# Editing a minibinder against triosephosphate isomerase

The target is triosephosphate isomerase from Delftia acidovorans: MKKKLIVGNWKMNGGLAANAVLLKALKEGLPEGGNAGVAVAVPAVYLAQAQAELEGSAIGVAAQDVSQHESGAYTGELSAAMLRDFGVRYTLVGHSERRQYHGETDAVVALKAQAALAKGVTPIVCVGETLAEREAGQTEEVVKRQLAAVIHQVGQCINELVVAYEPVWAIGTGRTATPEQAQQVHAVLRAQLAAASQQADRIALLYGGSMNASNAAQLLAQADIDGGLVGGASLKAADFLTIIAAAQ

The starting minibinder is: SIEEEENDPELVKLFIEFLKQLKKAKSLEELEKIKEEFLKKFKGMENSIYWKTFMKFFEVKYKFVKKQQ

The two are predicted to dock like this:
């Protein structure tokens, strides 16, 4: 049976005291013997705190971004090697907010994914269409284009990816993807991975829309939804633990 | 309502305390006692996220402890 993965994306949230409370509650609330993978993607300034607070637990540490470069005159960027120093297991690449607010292109996202893989950090490759793209009937074209750039760049390492589908139109618009709508896009992405890999069924496809305590079970019951990239619900221990329980 | 239950800070605190007890338990006997107390404290909330989550995590921990025997 395929293991599910639940990743909490804190985005630009947190403070040292609040983080300690949340991380302690997650560590203490998560039972031994669980079958779901769990990680938190924290702002870079909290990576050391998360590494220390989660020591000895099954909860992994993730970064929210990574540089495409190994070192040098890239003020403000963090290399995959730096992330490894803090025990980072995963990093997000190509998150919708970075594509939108920072102009990250498909080519940049592919290079970031390769840079992460080169240092043993698993990239969580984020793909997703905007509302305008969905209304124009371009959802499949857009998500396939975004994932293809990474597949072509990483080649033989495709099986070491995690992929997250973010229906950007569902976040902050009052619209919600139904489990069936989410599954439809996840199936397209699965088929695309299967065209490039005989092990595509082992590549985790995460739903990165509005997963919460009330809908997680329905979403996770879908054939090609292998977990969640959870935003706001990841900032509340009870909500996040409830989503993790649904993944068991 | 479900939303009101999910946002009650006292229920959240109590729920997290029960999950901590589950994690600390080392025997099937301890687990059954924790469940009995949970069922008393959360009586009438069988459709809540607290009940569903506790029961799932109880099941996970119960299998884990049973396998260790």
């Amino acid at each position: 049976m395929k293991k599910k993965l639940i990743v909490g994306n804190w985005k630009m949230n947190g403070g040292l005291a609040a983080n300690a409370v949340l991380l302690k509650a997650l560590k203490e609330g998560l039972p031994e013997g669980g079958n779901a993978g769990v990680a938190v993607a924290v702002p870079a300034v909290y990576l050391a705190q998360a590494q220390a607070e989660l020591e000895g637990s099954a909860i992994g540490v993730a970064a929210q971004d990574v540089s495409q470069h190994e070192s040098g005159a890239y003020t403000g960027e963090l290399s995959a090697a730096m992330l490894r120093d803090f025990g980072v297991r995963y990093t997000l690449v190509g998150h919708s907010e970075r594509r939108q607010y920072h102009g990250e292109t498909d080519a940049v996202v592919a290079l970031k994914a390769q840079a992460a893989l080169a240092k043993g950090v698993t990239p969580i490759v984020c793909v997703g269409e905007t509302l305008a793209e969905r209304e124009a009937g371009q959802t499949e074209e857009v998500v396939k284009r975004q994932l293809a750039a990474v597949i072509h760049q990483v080649g033989q390492c495709i099986n070491e990816l995690v992929v997250a589908y973010e229906p950007v139109w569902a976040i902050g618009t009052g619209r919600t993807a139904t489990p069936e709508q989410a599954q439809q896009v996840h199936a397209v992405l699965r088929a695309q991975l299967a065209a490039a890999s005989q092990q595509a069924d082992r590549i985790a496809l995460l739903y990165g829309g509005s997963m919460n305590a009330s809908n997680a079970a329905q979403l996770l019951a879908q054939a090609d939804i292998d977990g969640g990239l959870v935003g706001g619900a990841s900032l509340k221990a009870a909500d996040f633990l409830t989503i993790i329980a649904a993944a068991q | 309502s479900i939303e009101e239950e999910e946002n009650d800070p006292e229920l959240v605190k109590l729920f997290i305390e029960f999950l901590k007890q589950l994690k600390k338990a080392k025997s099937l006997e301890e687990l059954e006692k924790i469940k009995e107390e949970f069922l008393k404290k959360f009586k009438g909330m069988e459709n809540s996220i607290y009940w569903k989550t506790f029961m799932k995590f109880f099941e996970v921990k119960y299998k884990f402890v049973k396998k260790q025997q």

Every structure and binding outcome here comes from computation, and none has been measured.

## The binder's fourth helix and its neighbors

What is your best estimate: do the binder edits V12I, I49N and F64Y strengthen, weaken or preserve binding? They strengthen it, by this prediction, and the mutant becomes the parent, the design that further edits build on. N49, on the fourth helix, keeps isoleucine's contact with target T242 and also reaches target A213, so a small polar side chain may suit this spot. Y64 lies against target E32 and G33 as phenylalanine did, and I12, like valine, only grazes target A238. No single edit can take the credit.

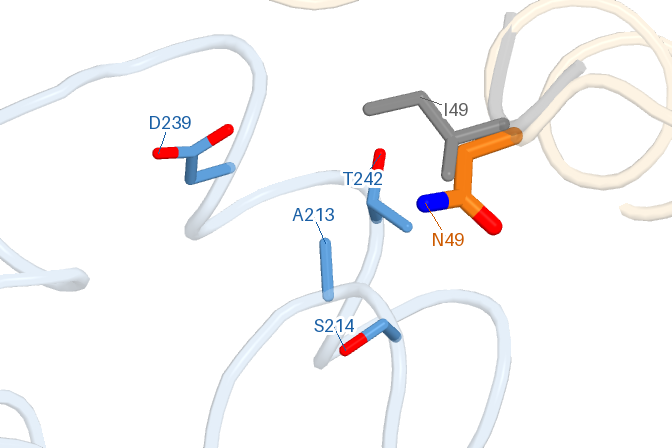
I49N is shown with the old side chain in gray, the new one in orange, and target A213, S214, D239 and T242 in blue. Each close-up shows one of several predicted models, with close polar atoms joined by dashes; some don't hold up in repeat predictions, and the text doesn't count them.

Are I16L, K56L and F57H expected to increase affinity? No, a large decrease is expected, and the mutant cannot be placed reliably on the target. In the parent, I16 touches target A237 and A238, K56 lies along target A245 and Q248, and F57 nestles among target L30, P31, L241, I244 and A245. Putting polar histidine into that hydrophobic patch is a likely cause.

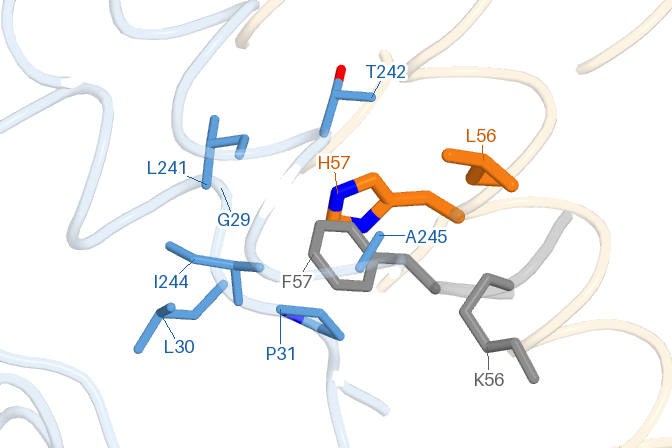
F57H and K56L are shown near target L30, P31, L241, I244 and A245.

Is binding diminished in the mutant with K20R, N49M and Y64T? Yes, it is predicted to be greatly diminished. R20 still touches target E28 but lacks lysine's salt bridge, M49 keeps target T242 but gives up A213, and the short T64 merely brushes target E32 and G33. Binder I16 also leaves target A237 and A238, and binder L19 leaves target L241, suggesting that the second helix shifts.

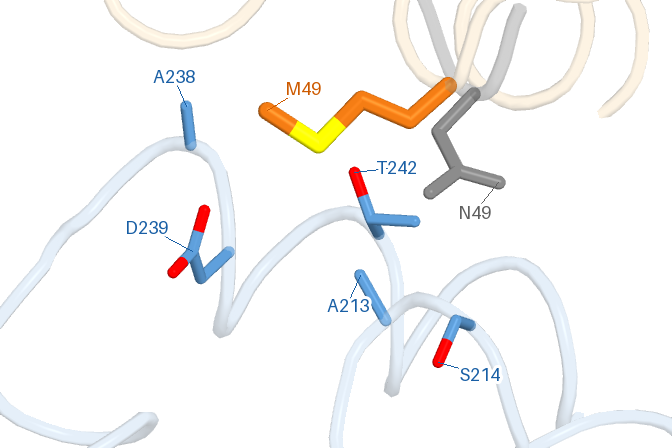
N49M is shown near target A213, S214 and T242.

How about E10V, I16L and E37D: are they worth making? Probably, yes. A gain in binding is predicted, and this mutant becomes the parent. L16 covers target A237 and A238 as isoleucine did, while binder positions 10 and 37 have no lasting contact before or after. Leucine may fit the alanines better, but the contacts do not explain the gain: binder K23 even loses target E32, and binder V60 loses target P31. Still, I16L now looks an unlikely cause of the earlier drop.

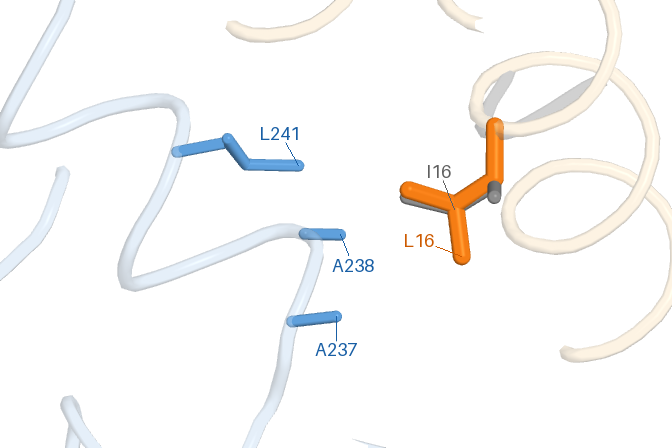
I16L is shown beside target A237, A238 and L241.

Would you say K20H, N49L and Y64S tend to improve or spoil binding? They tend to spoil it, as modelled. H20 rests on target E28 without the salt bridge, and S64 trades tyrosine's packing on target E32 and G33 for a faint touch of E32. L49 keeps both target A213 and T242. Binder K23 gains a salt bridge to target E32, apparently too little to compensate.

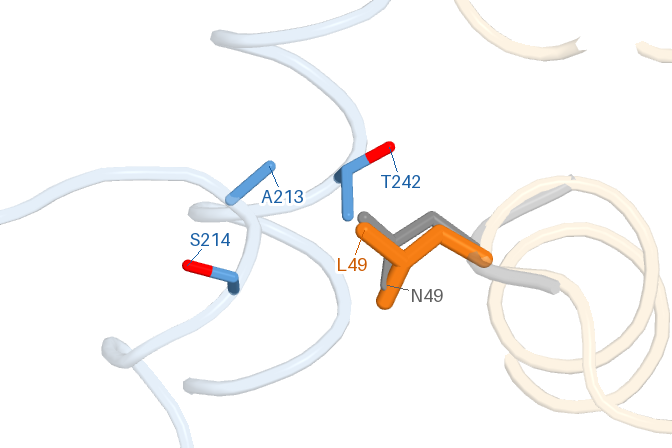
N49L is shown beside target A213, S214 and T242.

## The middle of the interface and its rim

After L19N, K23R and N47E, does the binder attach better than before? No, it is predicted to attach less well. L19 spans target G29 and L241, whereas N19 reaches only G29, and binder F57 slips off target I244. R23 preserves lysine's hydrogen bond to the backbone of target L30, and binder position 47 stays out of steady contact. Lost hydrophobic packing at position 19 seems the likeliest reason.

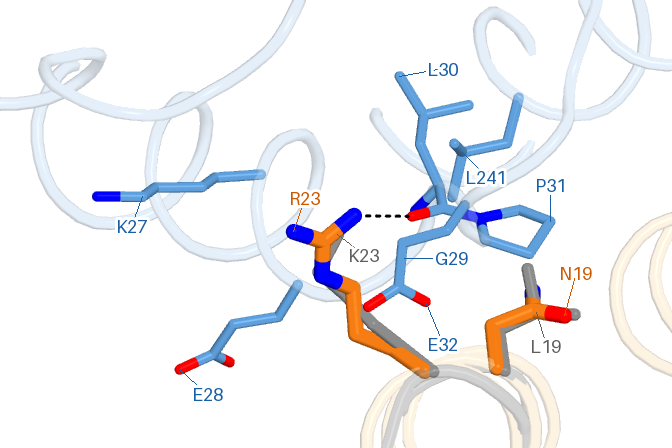
K23R and L19N are shown with target E28, G29, L30, E32 and L241.

Would you estimate that L19A, K23Y and N49Y strengthen, weaken or preserve binding? They weaken it greatly, by this estimate, and no trustworthy bound arrangement emerges. Judging from the parent, alanine is probably too short to reach target L241, while the tyrosines may disrupt the hydrogen bond to target L30 and crowd target A213 and T242.

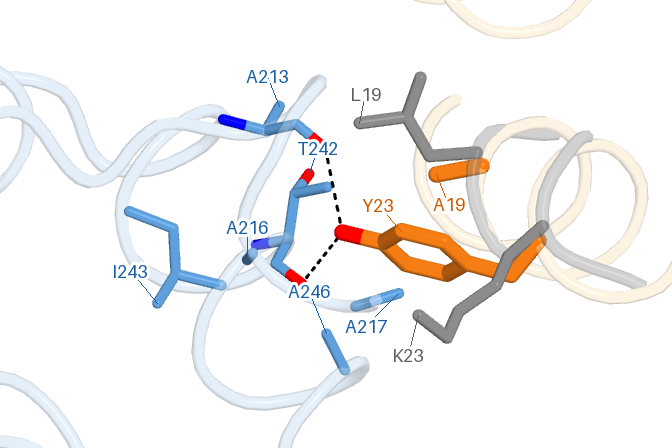
K23Y and L19A are shown with the parent laid onto the mutant's pose, near target A213, A216, A217, T242, I243 and A246.

Should we expect higher affinity from I12D, F57Y and Y64R? No, a steep decrease is expected. Y57 makes hydrogen bonds to the backbone of target L241 and A245 but loses target I244. R64 keeps target E32 and loses G33, while D12 sits closer against target A238. Binder E3 gains a salt bridge to target K236, though near the like-charged target D239, and binder V60 and K61 both lose packing. New polar bonds need not pay for a disturbed hydrophobic fit, which may be the trouble here.

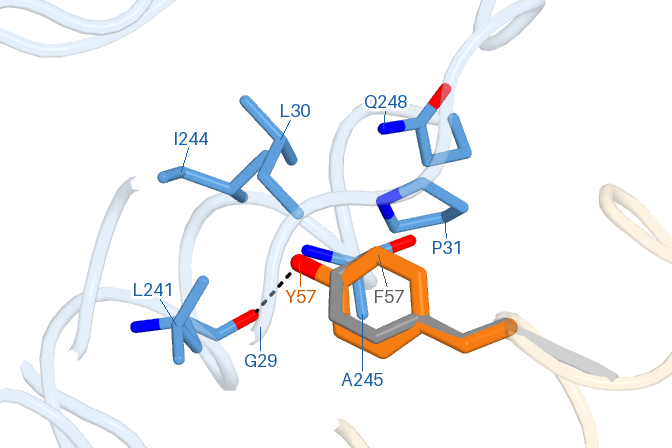
F57Y is shown among target L30, P31, L241, I244 and A245.

Do K23R, K41V and V60I diminish binding? No, predicted binding is about the same, and the parent is kept. R23 loses target K27 but retains the bond to target L30. I60 adds target P31 to valine's contacts with target G33 and Q248, while binder F57 loses target I244. Binder position 41 has no steady partner either way. These small changes may cancel out.

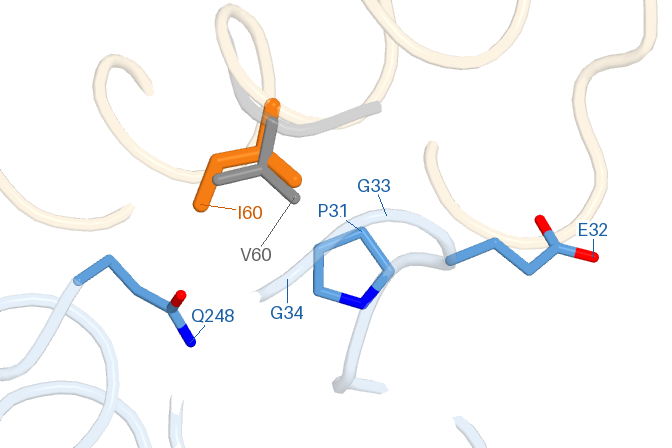
V60I is shown beside target P31, G33 and Q248.

Is it worth combining I12D, L19N and V60I? Probably not, since binding is predicted to fall. D12 settles onto target A238 and I60 again adds target P31, but N19 again misses target L241. Binder L16 also loses target A238, and binder F57 loses target I244. Because V60I is tolerated in the previous mutant, suspicion falls on the two polar replacements.

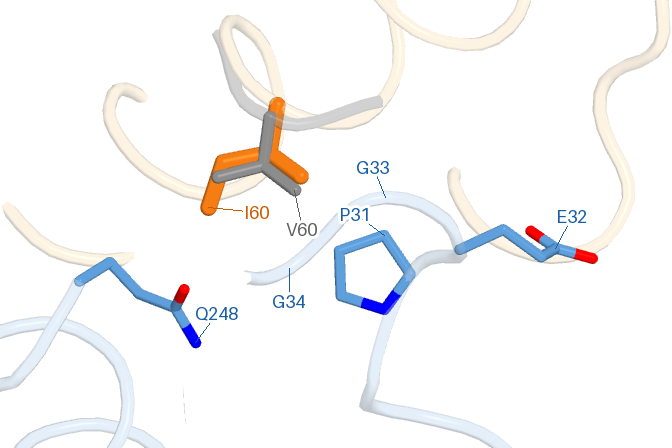
V60I is shown with target P31 through G34 and Q248.

Do L19H, K20Y and K56N tend to improve binding or to spoil it? They spoil it badly in the prediction, leaving the binder's placement uncertain. The parent's contacts suggest why. Histidine may be a poor substitute for leucine against target L241, tyrosine cannot form a salt bridge with target E28, and asparagine lacks the long chain that lysine lays along target A245 and Q248.

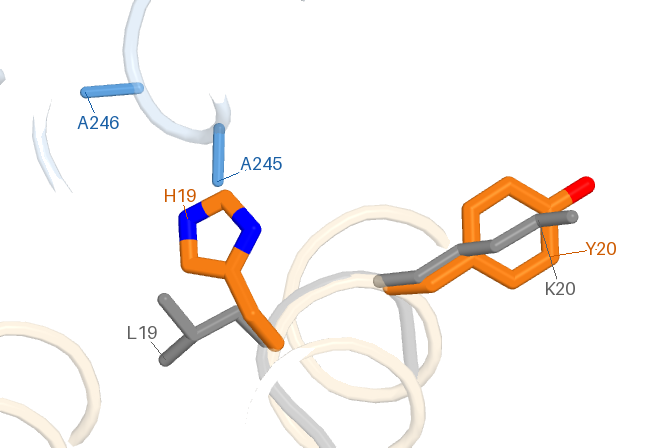
L19H and K20Y are shown with the parent laid onto the mutant's pose, near target A245 and A246.

With I12W, L16I and F57M, does the binder hold on better? No, it is predicted to hold far less well, with no dependable position on the target. Flexible methionine may not fill the space that the phenylalanine ring occupies between target P31 and L241, and tryptophan may be too bulky beside target A238. I16 is less suspect, since it sits on target A237 and A238 in the starting design.

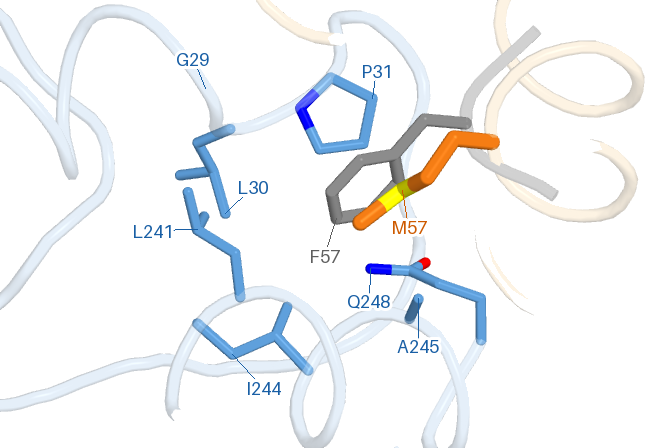
F57M is shown among target L30, P31, L241, I244 and A245.

## Around the fourth helix

What would you estimate for E5Q, N47E and Y50H: stronger, weaker or unchanged binding? Slightly stronger, by this estimate, and the mutant becomes the parent. None of these positions touches the target consistently, before or after. Binder K23 regains its contact with target E32, but the contacts offer no clear explanation.

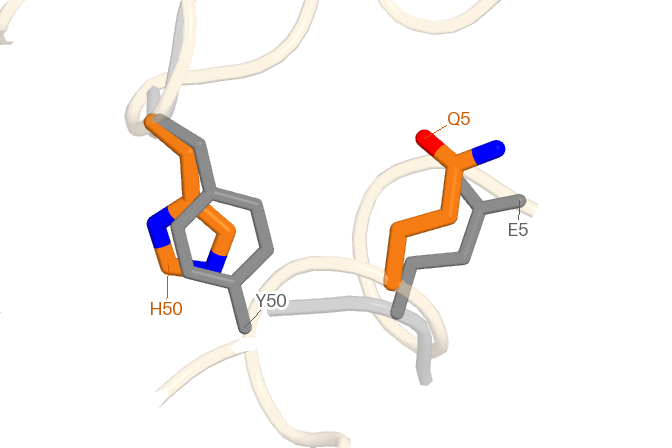
E5Q and Y50H are shown, with no target residue close enough to be drawn.

Is affinity expected to rise with T53S, K56M and F57I? No, a large fall is expected. S53 keeps the hydrogen bond to target T242 but, lacking threonine's methyl group, loses target A245. M56 no longer reaches target Q248. I57 keeps target P31 and A245 while letting go of L30, L241 and I244, so the hydrophobic patch is probably left underfilled.

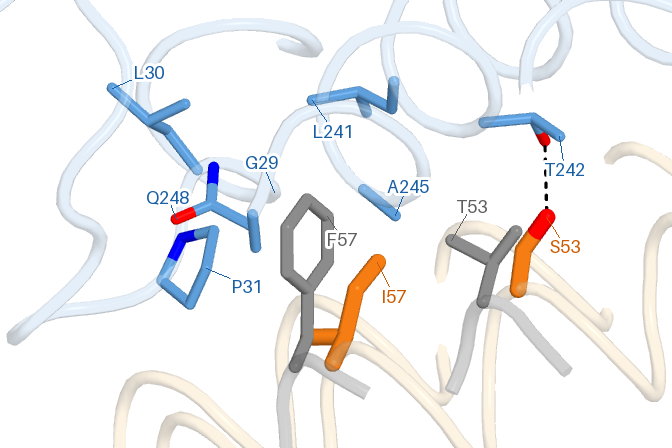
F57I and T53S are shown with target L30, P31, L241, T242 and A245.

## The whole interface

The best design is the mutant that adds E5Q, N47E and Y50H to the earlier V12I, I49N, F64Y, E10V, I16L and E37D. It is predicted to bind far better than the starting design, and its sequence is: SIEEQENDPVLIKLFLEFLKQLKKAKSLEELEKIKEDFLKKFKGMEESNHWKTFMKFFEVKYKYVKKQQ

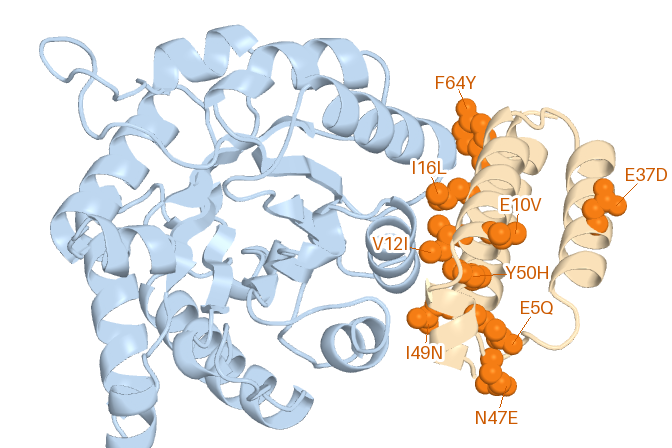
The final complex is shown with the target in pale blue, the binder in pale orange, and side chains that differ from the start as orange spheres.

So what does this target want? The predictions favor a hydrophobic center, with binder F57 among target L30, P31, L241, I244 and A245, binder L19 on target G29 and L241, and binder F15 and L16 over target A238. Around it, they favor K20 for the salt bridge to target E28, lysine or arginine at 23 for the backbone of target L30, and T53 for the hydrogen bond to target T242. At the rim, the favored binder places N49 by target A213, the long K56 along target Q248, valine or isoleucine at 60, and K61 and an aromatic residue at 64 by target E32.

The predictions disfavor every mutant that replaces binder L19, K20, K56 or F57, or removes the ring at 64. Those edits always come with others, so individual blame is an inference, but the safest course is to keep the center filled and nonpolar and the salt bridge to target E28 intact.